# Changes to a minibinder against an Acetobacter MobA/MobL domain

The starting design was a 75-residue minibinder directed at a MobA/MobL domain-containing protein from Acetobacter, whose sequence here may represent a single domain.

Target: MIVKESRIKTRSGAGALSRHVLHGAKNEAIRVLAGSDWLMRDHMREARREGLTYGLRHIAFNPAQAMSDAQLAEFADHLCQELKADLSHITLIIHQKDGLTHGHLLLPEWQGDHVLSSRFSWMRLEKVARLEELRLGHALVPGRHDKAIANALHKQGYHHEAEQIA

Starting design: DITIEEAIEVAELIYEFLERNPFRANAKMRLLFRLKNGKIIYVRAYVRYDDNDRLYAVVYFDDDGRFYIIIKLRR

Co-folded model of the target and the binder:
């Protein structure tokens, strides 16, 4: 699974992002598993009120193998736990074309009492992706941070998982 | 099936969600809640105003609409 992160500027609003993720390409099947256009726009209004430069965090992911809606929701929960984001305030949109799945997770930068951190977030996202592949029995996708992830998992006591990633 | 204890926990989470997101018009969305035991509850929420301009939500736990709760905000 490949995972990519970007931040959406508050002044840009949610309109272009919403059109991109909710109305996609002509031949894509689109499912909304959580959230809505309404919720994304509300999160941008919250960020504007808080004076934040960025209003939404966008996480795109491409599972290499099929995932059920329950598995997609559990993956989103694991991403939220890693990023200290509230699961109840996500927008999760799934695009499917020709058997390929592209997931879009949108998180408010303002969590009500803190702003999401970007420190080492790409390594942290790769860690969540590798652990999810192991949990699901999917093929591991090699990543730039695999050695660092394996070392972090050893320190956390997850020795079997670390050995499989390394 | 959702237990009574799980439904109470979801009701508390939905109440907090509605207080943070003061909707100005009717809205329809899907929400995910992670319970204390790690279970993820998937709901459909329909947010509306009653005849007294009070915000409330009808929250369905199933696709058939047989299991639901109503959450009314207090100001």
């Amino acid at each position: 699974m490949i995972v990519k992160e970007s931040r959406i500027k508050t002044r840009s609003g949610a309109g272009a992002l919403s059109r991109h993720v909710l109305h996609g390409a002509k031949n894509e099947a689109i499912r909304v598993l959580a959230g809505s256009d309404w919720l994304m726009r509300d999160h941008m209004r919250e960020a504007r009120r808080e004076g934040l430069t960025y209003g939404l965090r966008h996480i795109a992911f491409n599972p290499a193998q099929a995932m059920s809606d329950a598995q997609l929701a559990e993956f989103a929960d694991h991403l939220c736990q890693e990023l200290k984001a509230d699961l109840s305030h996500i927008t999760l949109i799934i695009h499917q074309k020709d058997g390929l799945t592209h997931g879009h997770l949108l998180l408010p930068e303002w969590q009500g009492d803190h702003v999401l951190s970007s420190r080492f977030s790409w390594m942290r996202l790769e860690k969540v992706a590798r652990l999810e592949e192991l949990r699901l029995g999917h093929a591991l996708v090699p990543g730039r941070h695999d050695k660092a992830i394996a070392n972090a998992l050893h320190k956390q006591g997850y020795h079997h998982e670390a050995e499989q990633i390394a | 099936d959702i237990t009574i204890e799980e439904a109470i926990e979801v009701a508390e989470l939905i109440y907090e969600f509605l207080e943070r997101n003061p909707f100005r018009a009717n809205a329809k969305m899907r929400l995910l809640f992670r319970l204390k035991n790690g279970k993820i509850i998937y709901v459909r929420a329909y947010v509306r105003y009653d005849d007294n301009d009070r915000l409330y939500a009808v929250v369905y736990f199933d696709d058939d609409g047989r299991f639901y709760i109503i959450i009314k905000l207090r100001r």

The design lay against the target through its first helix, the following loop and its first two strands. From the helix, F17 rested against target L39 and H89, and R20 formed a salt bridge with target E46. The loop reached target W38 and H89. The first strand made backbone hydrogen bonds to target G35 and S88, and its R34 paired with target D77. From the second strand, I40 met target E74, D77 and L87, and Y42 met target L33.

All structures and effects on binding were computed, not measured, and are best read as plausible estimates. Each round changed the parent, meaning the best design up to that point, and was compared with it.

## Round 1: A27V and D53G

A27V with D53G left predicted binding essentially unchanged. In the binder's loop, valine touched target W38 as alanine had, so there appeared to be room for a slightly larger nonpolar group. Position 53, in the third strand, had no stable target contact as either residue. Binder R20 lost its contact with target Q111. Neither change was kept.

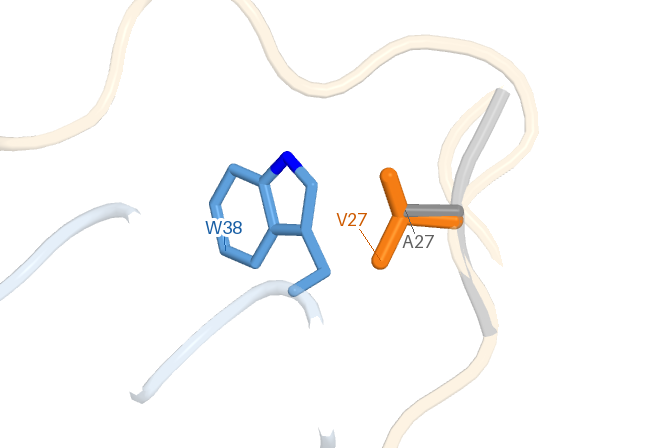
A27V beside target W38, with the old side chain in gray, the new one in orange and target residues in blue. Each close-up shows one of several predicted models, with close polar atoms joined by dashes; the discussion ignores those that don't recur across predictions.

## Round 2: A27R and R34V

A27R and R34V together sharply reduced predicted binding. The variant could not be placed reliably on the target. In the parent, A27 lay against target W38, while R34 touched target Q81 and formed the salt bridge with target D77. Valine cannot make that charge pair, and arginine at 27 adds bulk and charge beside an aromatic ring. Either could have been responsible, and both were discarded.

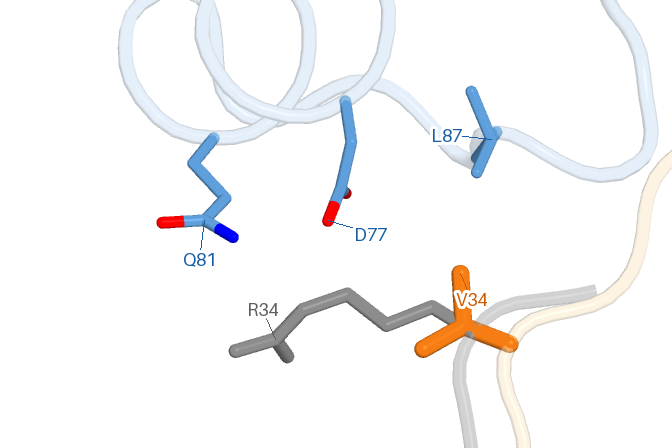
R34V with target D77, Q81 and L87.

## Round 3: A25F and A27V

With A25F and A27V, the design ranked about level with the parent. Both loop alanines had touched target W38. V27 still did, but F25 made no lasting target contact, so the added ring did not stack against the tryptophan. Binder R20 again lost target Q111. The parent was retained.

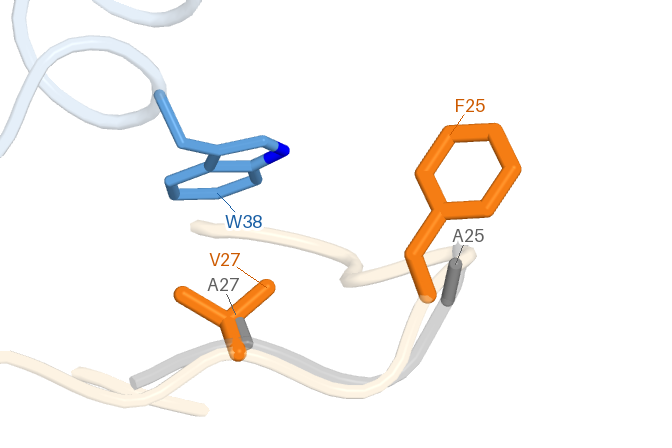
A25F and A27V near target W38.

## Round 4: L32A and F33L

Predicted affinity decreased steeply with L32A and F33L, and no dependable binding position emerged. In the parent's first strand, L32 sat among target A34, A73 and L87 and hydrogen-bonded through its backbone to target S88, which F33 also touched. Shrinking both side chains probably removed nonpolar surface that seated the strand, although their separate effects were not resolved. The pair was dropped.

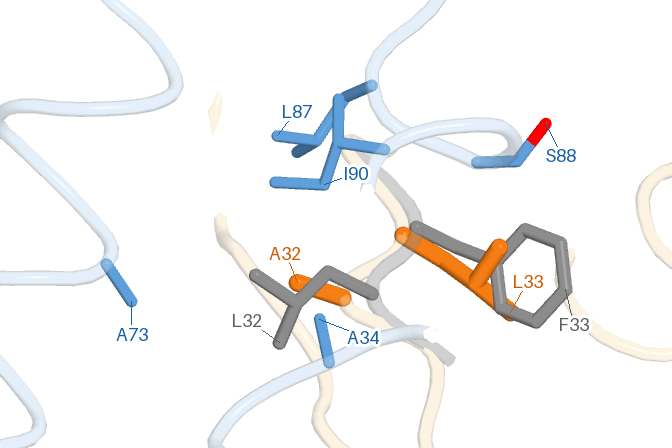
L32A and F33L laid onto the parent's pose, with target A34, A73, L87, S88 and I90.

## Round 5: Y42A

Y42A ranked far lower than the parent. The second-strand tyrosine had lain against target L33 and hydrogen-bonded to its backbone. Alanine offers neither the ring nor the hydroxyl, which may explain why the modelled complex became uncertain. Tyrosine was kept.

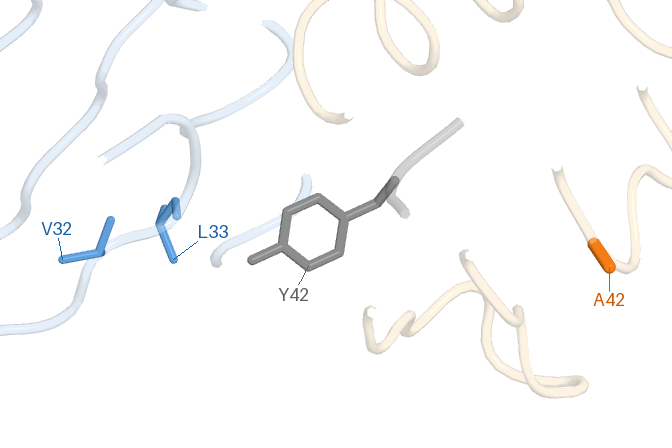
Y42A laid onto the parent's pose, beside target V32 and L33.

## Round 6: K28H

K28H made no appreciable difference to predicted binding. The loop lysine had only grazed target S36, and histidine had no persistent contact. Elsewhere, binder F17 gained target S88 and binder N21 gained target W38. Binder A27 lost target W38, and binder R20 lost both its hydrogen bond to target H89 and its contact with target Q111. Position 28 seemed peripheral, and the change was not adopted.

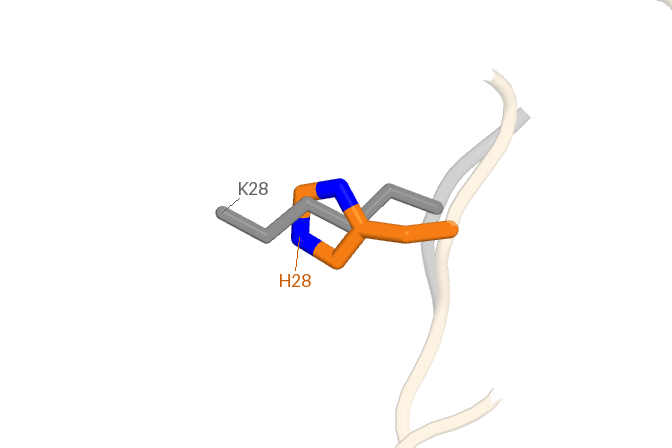
K28H, with no target residue close enough to be drawn.

## Round 7: R20A

R20A reduced predicted binding. From the first helix, arginine had formed the salt bridge with target E46, hydrogen-bonded to target H89 and the backbone of target W110, and touched target Q111. A methyl group cannot span that polar site, and the variant's placement was unreliable, presumably for this reason. R20 remained.

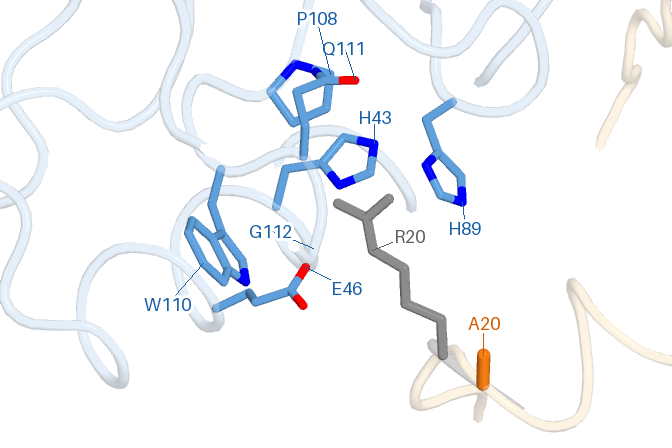
R20A among target residues including E46, H89, W110 and Q111.

## Round 8: F17I

The design carrying F17I ranked lower, and its position on the target was in doubt. The helix phenylalanine had rested against target L39 and H89. Isoleucine is also hydrophobic but is smaller and branched, suggesting that this site called for the reach or flat face of a ring. The change was rejected.

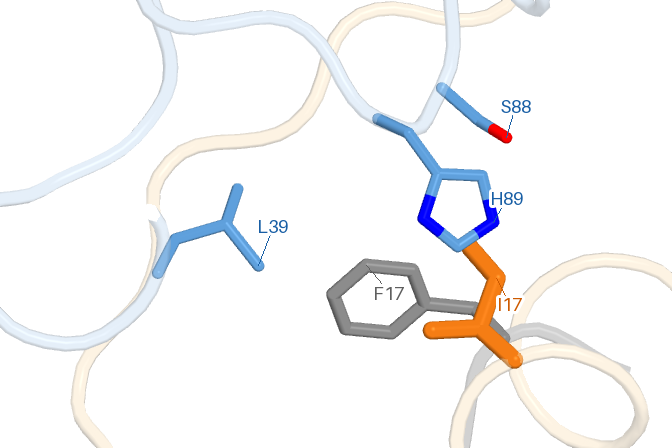
F17I with target L39, S88 and H89.

## Round 9: R20L and R34K

Predicted affinity decreased when R20L was combined with R34K. No trustworthy complex was obtained. Leucine could not reproduce the salt bridge from R20 to target E46 or its side-chain hydrogen bonds, whereas lysine preserved the positive charge that R34 presented to target D77. Round 7 made position 20 the likelier cause, but this round did not separate the two. Neither change was carried forward.

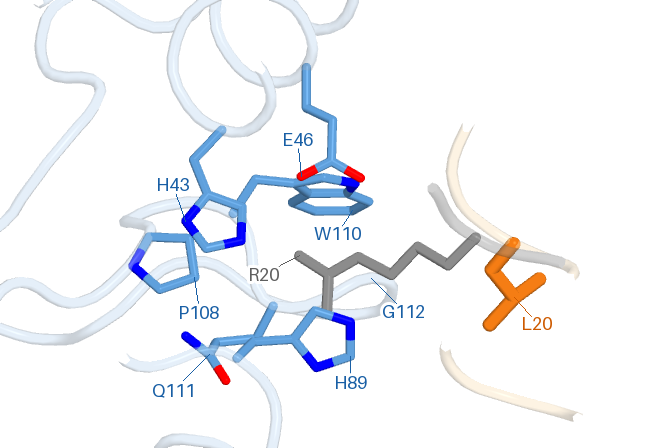
R20L laid onto the parent's pose, with target residues including E46, H89, W110 and Q111.

## Round 10: R30Y

R30Y lowered predicted affinity. The first-strand arginine had touched target L33 and made a backbone hydrogen bond with target G35. Tyrosine kept both and also reached target V32 and A34. Binder I40 gained target A73, while binder R20 lost target Q111. These contacts did not explain the decline, and the parent stood.

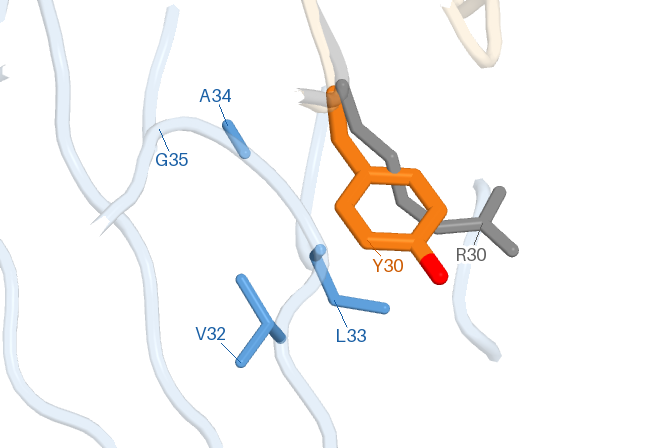
R30Y beside target V32, L33, A34 and G35.

## Round 11: R30P

R30P greatly improved predicted binding. Proline extended the arginine's contact with target L33 to target V32 and A34 and kept the backbone hydrogen bond with target G35. Binder M29 gained target G35, while binder R20 lost its hydrogen bond to target H89 and binder A27 lost target W38.

Tyrosine had reached the same target residues, so wider contact alone could not account for the gain. Proline's compact ring restricts the backbone and may have held the strand in a shape suited to this nonpolar stretch. The variant became the parent.

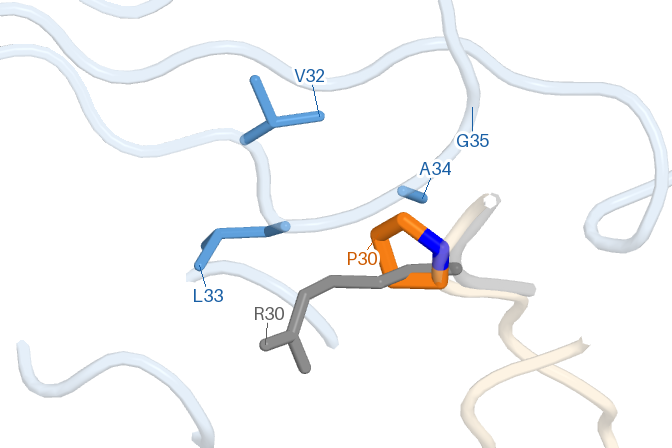
R30P beside target V32, L33, A34 and G35.

## Round 12: R34K

On its own, R34K left predicted affinity about the same. Lysine maintained the salt bridge with target D77 but gave up the arginine's contact with target Q81. Binder A27 regained target W38, and binder R24 came near the like-charged target R45. Either positive residue appeared adequate at 34, which pointed further toward R20L as the cause in round 9, although the parent now differed. Arginine was retained.

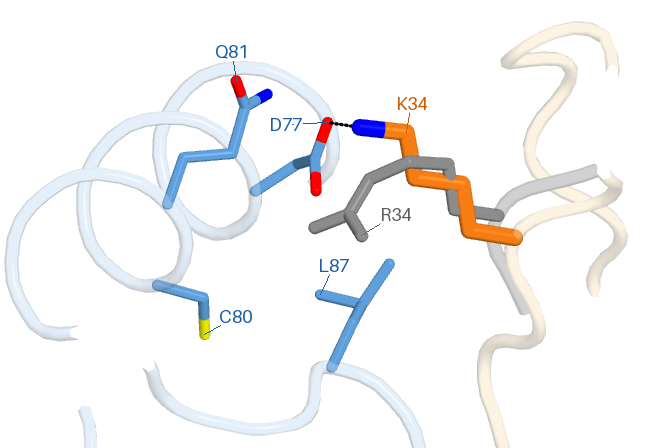
R34K with target D77, C80, Q81 and L87.

## Round 13: N21H and N52S

Predicted affinity increased with N21H and N52S. The loop asparagine at 21 had hydrogen-bonded to target H89. Histidine kept that bond, added one to target D42 and lay against target W38 and L39, a mixed surface suited to a ring that is both aromatic and polar. Binder R20 also settled against target E46, and binder I40 gained target A73. Loop position 52 had no consistent target contact before or after. The contacts suggested N21H as the source of the gain, but it was not tested alone. Both changes were carried forward.

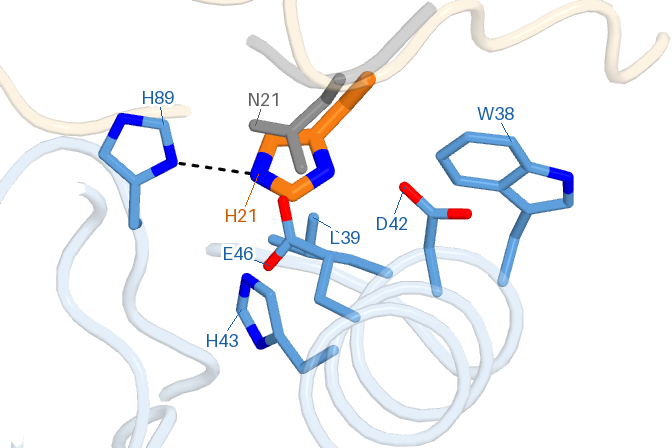
N21H with target residues including W38, L39, D42 and H89.

## Round 14: A25G

A25G ranked higher than the parent. By this stage A25 no longer had a stable target contact, and glycine made none either. However, binder H21 now lay against target H89 as well as hydrogen-bonding to it. Glycine allows backbone angles unfavorable to alanine or phenylalanine, so it may have helped indirectly by letting the loop settle. The change was kept.

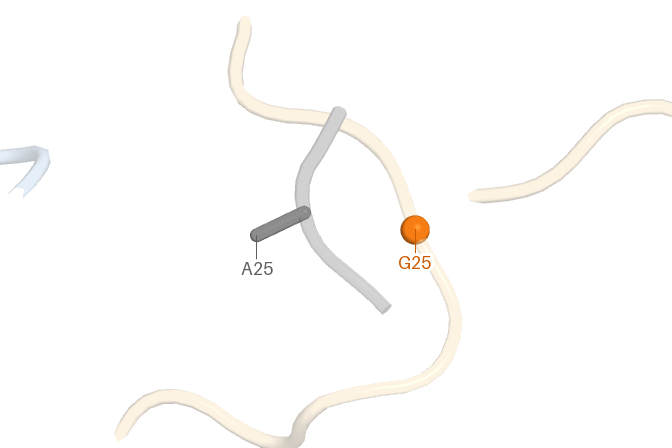
A25G, with no target residue close enough to be drawn.

## Round 15: R74P

Predicted binding was effectively unchanged by R74P. This loop position near the binder's C-terminus had no sustained target contact as either arginine or proline, consistent with the lack of effect. The parent was retained.

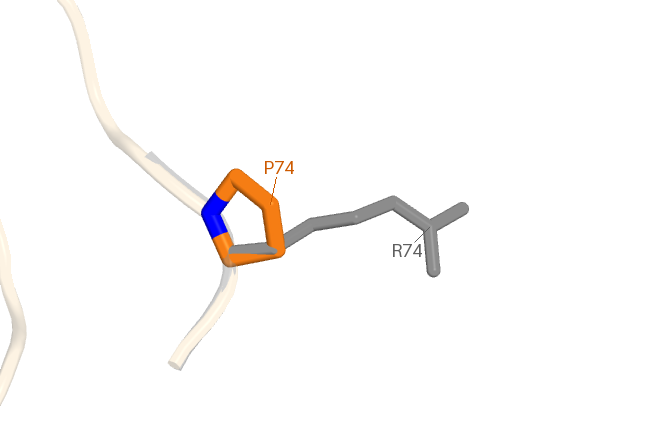
R74P, with no target residue close enough to be drawn.

## Round 16: R34K

Applied to the current parent, R34K ranked about the same. As in round 12, lysine held the salt bridge with target D77 and lost the contact with target Q81, suggesting that the charge pair mattered more. R34 stayed.

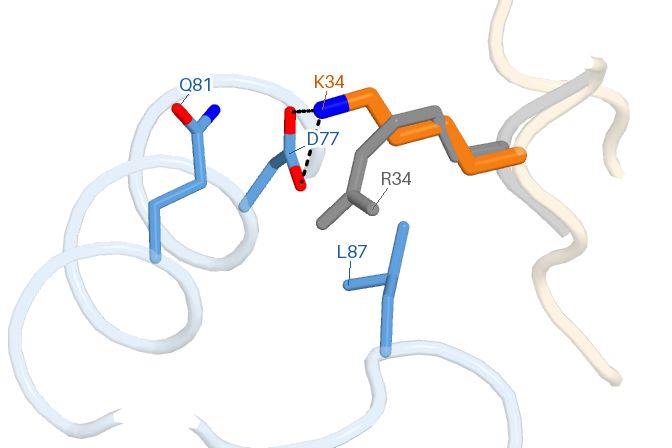
R34K with target D77, Q81 and L87.

## Round 17: F23P

F23P reduced predicted binding. Proline still touched target W38, as the loop phenylalanine had, and binder M29 gained a contact there. However, binder F17 lost target S88, binder M29 lost target G35, and binder H21 no longer lay against target H89. The smaller ring or stiffer backbone may have displaced the loop and its neighbors. The change was discarded.

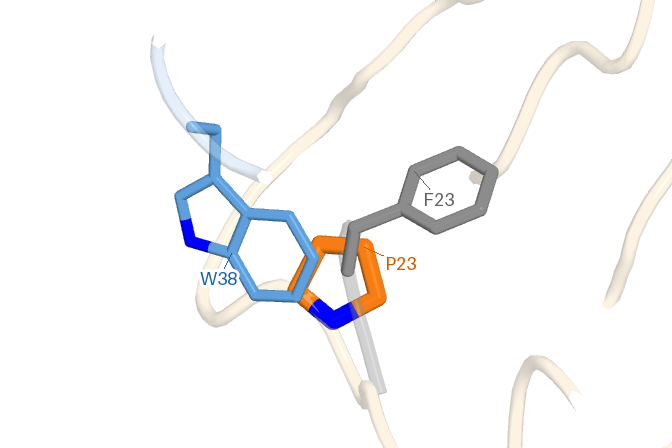
F23P beside target W38.

## The final design

The best design was the one from round 14, carrying N21H, A25G, R30P and N52S. It ranked far higher than the starting design, and its interface was predicted with confidence.

Final design: DITIEEAIEVAELIYEFLERHPFRGNAKMPLLFRLKNGKIIYVRAYVRYDDSDRLYAVVYFDDDGRFYIIIKLRR

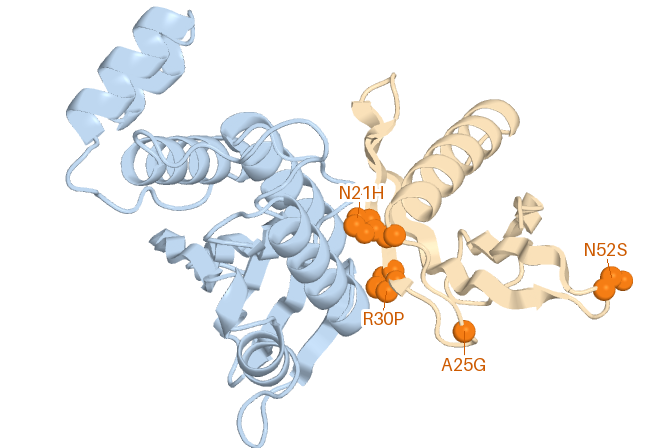
The whole final complex, with the target in pale blue, the binder in pale orange and the side chains that differ from the start as orange spheres.

## What this target wants from a binder

The predictions favored a strand running along target V32 to G35, with proline at binder position 30 rather than arginine or tyrosine. They also favored large hydrophobic residues at binder 32 and 33, tested only as a pair, facing target A34, A73, L87 and S88. Binder I40 lay nearby but was never varied. Binder Y42 was strongly preferred to alanine in the starting design, although it was not among the final modelled contacts.

Two acidic target residues appeared to need positive partners: arginine at binder 20 for E46 and the nearby backbone, and arginine or lysine at binder 34 for D77. Around target W38, L39, D42 and H89, the predictions favored phenylalanine at binder 17 and 23, probably histidine at 21, and glycine in the loop at 25.

The changes to avoid, by the same predictions, were removing the charge at binder 20, shrinking the aromatic or hydrophobic anchors, placing proline at 23, and combining A27R with R34V. Changes at the peripheral binder positions 28, 53 and 74 offered no predicted gain.